Researcher: A phenylalanine sits between an arginine and a leucine at a mostly helical site on our target, an exopolysaccharide glucosyl ketal-pyruvate-transferase from Pseudomonadota.

The target sequence, possibly a single domain, is: MKLYYYRGDKPNFGDDLNPWMWPKLLPGVWDDNPNEMFLGIGSIIFDSHPKQANKIVFGAGYGGYTPLPVIDDKWKFYFVRGLQTARECKLDPSMALGDSAILLRSCITERPAKVHKVSFMPHFESTYDGNWRLACQLAGVHYIDPTATVDQTLQDILSSELLITEAMHGAIVADALRVPFVAVEPIQQRHHMKWFDWASALDLDLRPQPLAASSMVEALMKKAGPNEALVVRIRANRRFLRLVPKRFAQGAAESLLKLSRIEPQLSGDANMERAHSRMLEKVELLKADLRAAAPLVRSAG

The starting 73-residue minibinder is: MSIQYDHDVFLLMMSFYFEELGRNAYEAIAKSVKRIFSREEIEAIKEFAIENADDKDSEEFKAQMKIFDLALK

Backbone model:
Amino acid sequence: MKLYYYRGDKPNFGDDLNPWMWPKLLPGVWDDNPNEMFLGIGSIIFDSHPKQANKIVFGAGYGGYTPLPVIDDKWKFYFVRGLQTARECKLDPSMALGDSAILLRSCITERPAKVHKVSFMPHFESTYDGNWRLACQLAGVHYIDPTATVDQTLQDILSSELLITEAMHGAIVADALRVPFVAVEPIQQRHHMKWFDWASALDLDLRPQPLAASSMVEALMKKAGPNEALVVRIRANRRFLRLVPKRFAQGAAESLLKLSRIEPQLSGDANMERAHSRMLEKVELLKADLRAAAPLVRSAG
Amino acid sequence: MSIQYDHDVFLLMMSFYFEELGRNAYEAIAKSVKRIFSREEIEAIKEFAIENADDKDSEEFKAQMKIFDLALK
């Protein structure tokens, strides 16, 4: 199979979980065959995937970044991220097991000591558009860089008593690893809907909180709202649109302190255990299906 | 409407620059406006601001017009 995941200009914790996790759970199946695409972690149910390739959906979601693909016999669904994806793909609701990053529960063998009372993880775009390192420093909150290595980011999440997160996979991973979290609304509204898709599979009443802007660029992008062309122009000029970062970082730090006092969320233990167990059954089903489909040629790869 | 978002971004930018730079903000705002918006877009924002002004004698309206004059110069 070819492991597909979204690759932007910068590292992203959520997308980088794919090459970190899947070789551990599915050893010996990764041969980069472009006709057998594995769609694990991400909002990566796209209409732009090659029509002739088999698409193996293993916890991915539909995020609305493309029109919905024509679901034909090239699409094999093992499970999907949530109830919205199941509905859009015309699947039985029982297919909505959750985000496949929950399978990290099988990959974590050690738990570090809790050394951070409160941590904040921005969306990866906010590491470039905002002043969140300074805001965290001013608030006494531990900054988690979503562009760091997966090992470092996992260590930081596990070492936290509370995670405030703008990053969707910050929340998913914190919840899966039983770290209480406060979800915040992304600065860019287009990233918001997929959170509820994930939460639906766990029967989690997700309550995202407002996030203050940490820079003039972030404030202008929020005001631009759904005007994506204007958002792109503002971001392209971020180095020119600089004002005194301390003023914005101070306001953002006050917002983080308020967020740290909000009652955190955590999905129910029974729902999480069931999701994890059901996903492990799907891992074994996929292994069996792959052995049956390619007895001689695939065993050489 | 696209123009309403453009004008709202313009007004928010004005507010930040005036708060930080005071009376020295005019040229800095005009430069930033020229980087975000084309000349045609700046003209459209100006016309929108004129058509929708509640008080054309206000200091805010006069500040907007001065910025547009600098940006279109």

Modeller: That is target Phe240. Residues numbered above 200 are the target's, and the rest are the binder's. All structures and binding effects here are computed, plausible guesses rather than measurements.

Researcher: True or false: Asp6Lys/Arg35Trp strengthens predicted binding.

Modeller: False; predicted binding gets much weaker. Asp6, in the first helix, only grazes target Asn227 and Leu230. Arg35, in the second, hydrogen-bonds to Asn237 and rests against Phe240. The variant cannot be placed reliably. A bulky indole may fit poorly there, but the charge reversal at position 6 could also matter.

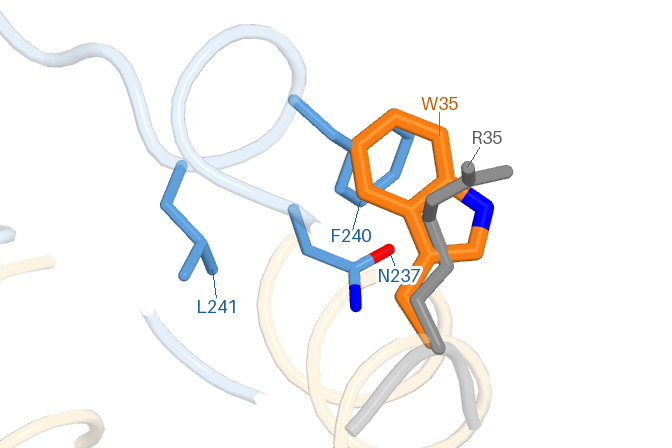
Arg35Trp overlaid on the earlier pose near Asn237 and Phe240, with the old side chain gray, the new one orange and target residues blue. Each close-up shows one of several predicted models, with close polar atoms joined by dashes; some don't hold up in repeat predictions, and the text doesn't count them.

Researcher: What is your verdict on Phe16Val/Phe37Leu: help, hindrance or neither?

Modeller: A large predicted hindrance. Phe16, in the first helix, lies against target Met216, Ala219 and Phe248, while Phe37 reaches Leu230 from a loop. No dependable pose emerges. Both replacements are smaller, so they probably leave hydrophobic surface uncovered.

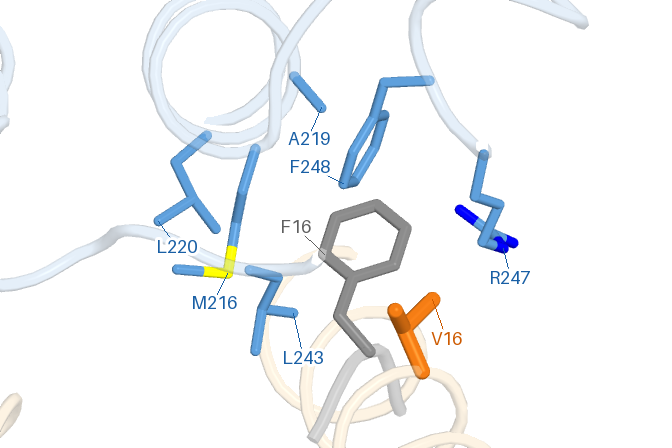
Phe16Val overlaid on the earlier pose near target Met216, Ala219 and Phe248.

Researcher: Determine whether binding rises after Glu20Asp/Ile36Tyr.

Modeller: No, it is predicted to fall steeply. Glu20 touches target Leu243 and forms a salt bridge with Arg247. Ile36 nestles against Ile234 and Leu241, its backbone hydrogen-bonded to Arg233. The variant's placement is uncertain. Aspartate may reach too short, or tyrosine may crowd its neighbours.

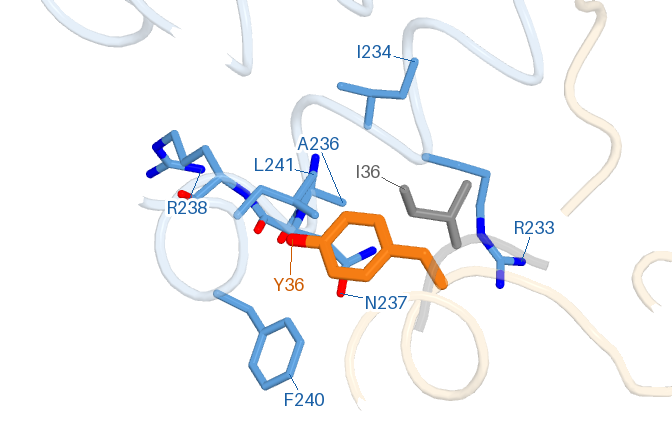
Ile36Tyr overlaid on the earlier pose near target Arg233, Ile234 and Leu241.

Researcher: Evaluate the effect of Tyr5His/Asp6Gln on affinity.

Modeller: Predicted affinity increases, and this becomes the incumbent. His5 keeps tyrosine's contacts with target loop residues Pro226 and Asn227. Gln6 stays peripheral, now brushing Arg233 as well as Asn227 and Leu230. Ile36 loses its backbone hydrogen bond, so the contacts offer no clear explanation for the gain.

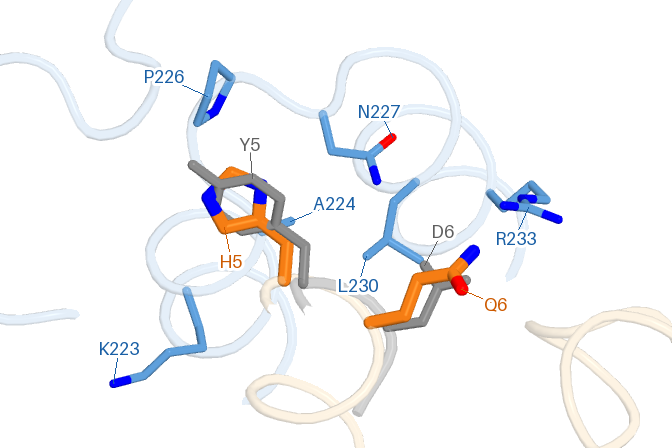
Tyr5His/Asp6Gln beside target Pro226, Asn227, Leu230 and Arg233.

Researcher: True or false: Asp8Ser/Ser32Thr strengthens binding.

Modeller: True, modelled binding improves, and both mutations join the incumbent. Ser8 still meets target Lys223, while Thr32 only skims Phe240 and Leu241, where serine sat against Phe240. Elsewhere, Tyr17 gains a hydrogen bond to the Phe240 backbone, Glu19 reaches Val244, and Ile36 recovers its bond to Arg233. Glu20 loses its salt bridge, Phe16 leaves Leu220, and Lys31 leaves Phe240. A subtle reseating may explain the gain, though neither mutation can be credited alone.

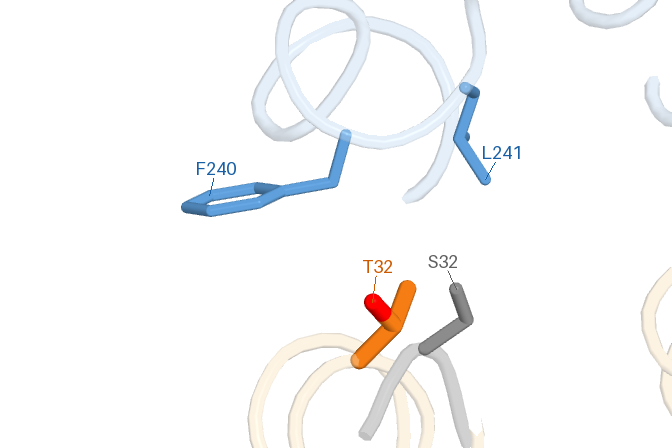
Ser32Thr beside target Phe240 and Leu241.

Researcher: Is Glu27Asp/Ile45Leu a help, a hindrance or neither?

Modeller: A large hindrance, by prediction. These positions, in the second and third helices, have no consistent target contact before or after. Yet His5 loses Ala224, Leu12 loses Ala219, and Glu20 replaces Glu19 against Val244. The effect may travel through the binder's fold, since aspartate favors helices less than glutamate and leucine branches differently from isoleucine.

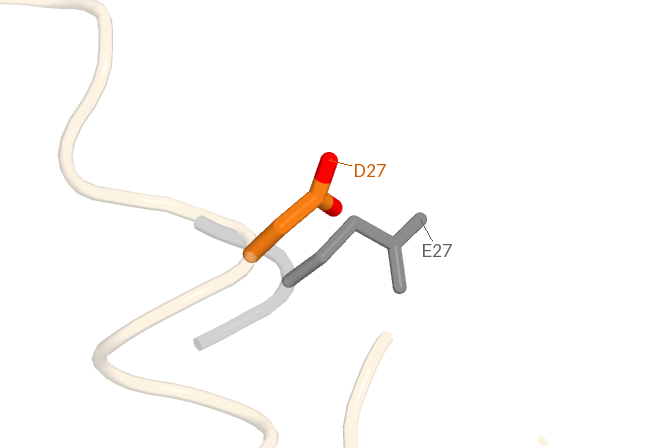
Glu27Asp, with no target residue near enough to draw.

Researcher: Determine whether binding rises after Leu12Phe/Glu20Asp.

Modeller: No, the prediction drops sharply. Leu12 fits among target Ala219, Leu220 and Lys223, and Glu20 touches Leu243. The variant finds no convincing pose. Phenylalanine may be too large, but Glu20Asp has now appeared in two poor variants and is also suspect.

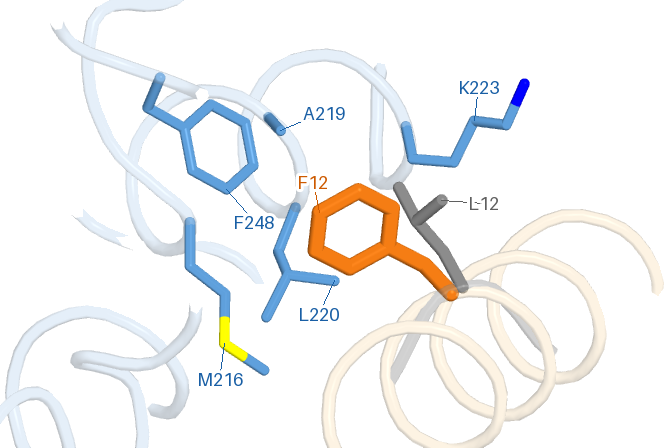
Leu12Phe overlaid on the earlier pose near target Ala219, Leu220 and Lys223.

Researcher: Evaluate the effect of Glu19Trp/Arg35Leu on affinity.

Modeller: Expected affinity decreases greatly. Glu19 touches target Val244 and pairs with Arg247. Arg35 bonds to Asn237 and covers Phe240, although it sits near the like charge of Arg239. The variant has no trustworthy pose. Removing that repulsion apparently cannot make up for replacing both polar side chains with hydrophobic ones.

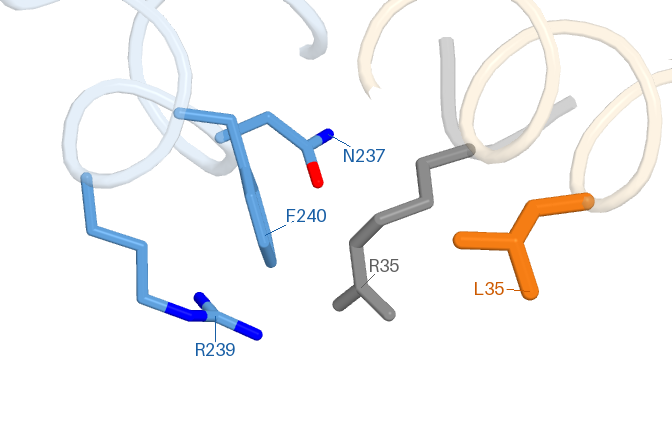
Arg35Leu overlaid on the earlier pose near target Asn237, Arg239 and Phe240.

Researcher: True or false: Arg35Asn/Glu41Asp strengthens binding.

Modeller: False; predicted binding is essentially unchanged, and the incumbent stays. Asn35 keeps a backbone hydrogen bond with target Asn237, shedding both the Phe240 contact and the repulsion from Arg239. Thr32 settles against Phe240, and Asp41, in the third helix, preserves glutamate's salt bridge with Arg233. These changes may balance, and arginine seems dispensable in this combination.

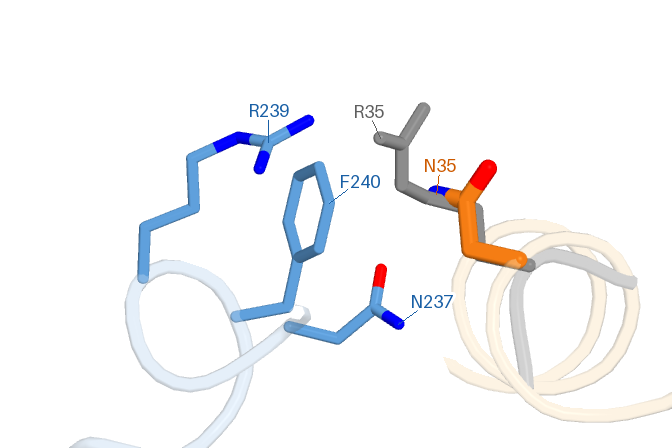
Arg35Asn beside target Asn237, Arg239 and Phe240.

Researcher: Your verdict on Val9Trp/Arg35Val: help, hindrance or neither?

Modeller: A severe predicted hindrance. Val9 is surrounded by target Lys223, Ala224, Leu230 and Ile234, and Arg35 engages Asn237 and Phe240. No reliable complex is modelled. Tryptophan probably overfills valine's space, while valine at 35 is nonpolar and less comfortable in a helix.

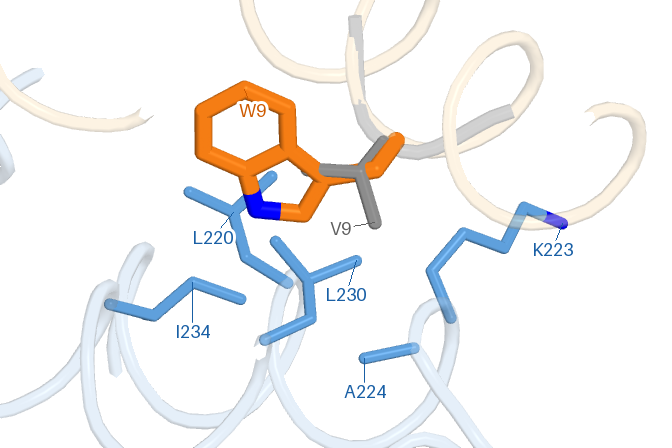
Val9Trp overlaid on the earlier pose near target Lys223, Ala224, Leu230 and Ile234.

Researcher: Determine whether binding rises after Val9Ile/Leu12Val.

Modeller: No, computed binding falls a long way. Ile9 keeps target Lys223, Ala224 and Leu230 but loses Ile234. Val12 keeps Leu220 and Lys223 but loses Ala219, and His5 comes away from Ala224 and Pro226. Both mutations preserve hydrophobicity, so this stretch of the first helix seems sensitive to shape.

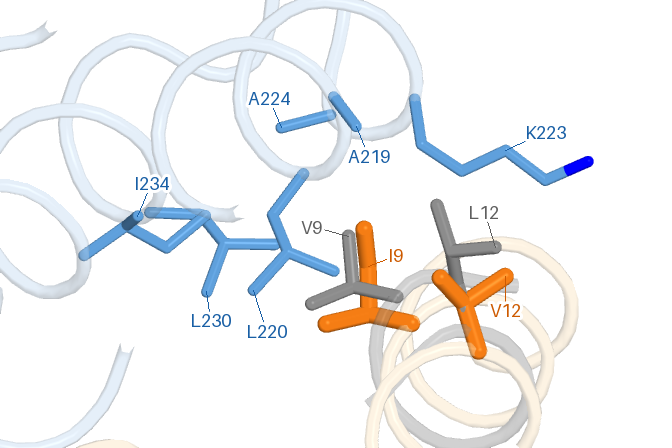
Val9Ile/Leu12Val among target Ala219, Leu220, Lys223, Ala224, Leu230 and Ile234.

Researcher: Evaluate the effect of Ser38Thr/Gln64Met on affinity.

Modeller: Modelled affinity decreases substantially. Neither loop position 38 nor position 64, in the fourth helix, holds a lasting target contact in either design. Ile36 stops resting against Asn237, which hardly explains so large a drop.

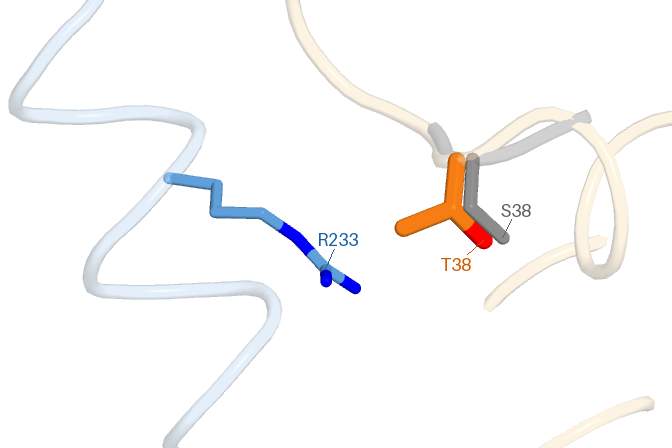
Ser38Thr near target Arg233.

Researcher: True or false: His5Asp/Glu19Ser strengthens binding.

Modeller: False; binding is predicted to be far weaker. His5 lay against target Ala224 and Pro226, whereas Asp5 just brushes distant Phe248. Ser19 gives up Val244 and the Arg247 salt bridge for a glancing contact with Phe240. Leu12 loses Ala219, and Arg35 and Ile36 lose their hydrogen bonds. The binder appears to shift considerably, perhaps because it loses a hold at each end of its first helix.

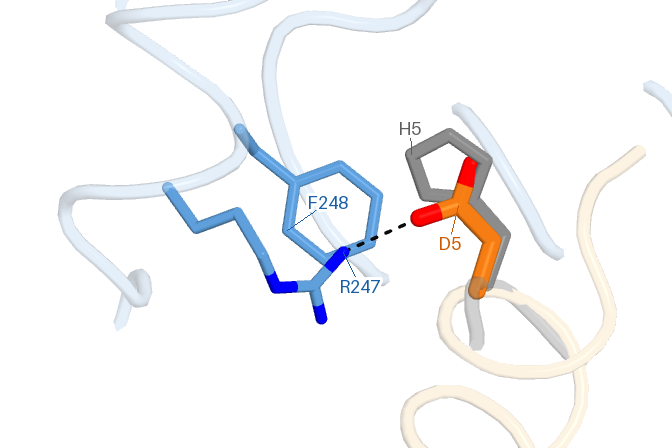
His5Asp near target Arg247 and Phe248, with the old binder overlaid on the new pose.

Researcher: Would you call Glu19Tyr/Arg35Pro a help, a hindrance or neither?

Modeller: A major hindrance in the prediction. Tyr19 loses target Val244 and merely grazes Arg247, with no charge to pair with it. Pro35 touches Asn237 without the hydrogen bond and leaves Phe240. Proline may also distort the second helix.

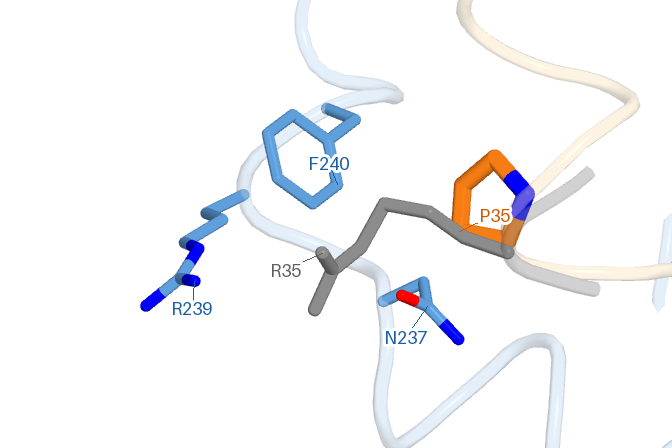
Arg35Pro beside target Asn237, Arg239 and Phe240.

Researcher: Which design is best overall?

Modeller: The incumbent carrying Tyr5His/Asp6Gln/Asp8Ser/Ser32Thr, which is predicted to bind far better than the start, with a confidently modelled interface. Its sequence is: MSIQHQHSVFLLMMSFYFEELGRNAYEAIAKTVKRIFSREEIEAIKEFAIENADDKDSEEFKAQMKIFDLALK

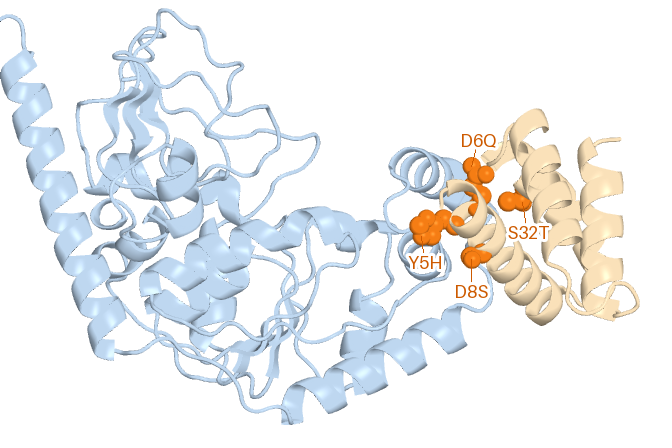
The final complex, with the target pale blue, the binder pale orange and the side chains that differ from the start as orange spheres.

Researcher: What does this target want from a binder?

Modeller: The predictions favor a closely fitted hydrophobic face on the first helix: small Val9 against target Ala224, Leu230 and Ile234, Leu12 and Met13 against Leu220, and aromatic Phe16 against Met216 and Phe248. Ile36 and Phe37 extend that surface to Leu241 and Leu230.

Around it, they favor polar partners: Ser2 for Asn227, Tyr17 for the Phe240 backbone, Glu19 for Arg247, an acid at 41 for Arg233, and arginine or asparagine at 35 for Asn237. The best design also has His5 beside Pro226, Glu20 beside Leu243, and neutral residues at 6 and 8.

They argue against resizing 9, 12, 16 or 36, removing the charge at 19, shortening Glu20, or making 35 hydrophobic or proline. Even changes away from the interface can be costly in prediction. Since the mutations come in pairs, each single-position preference remains an inference.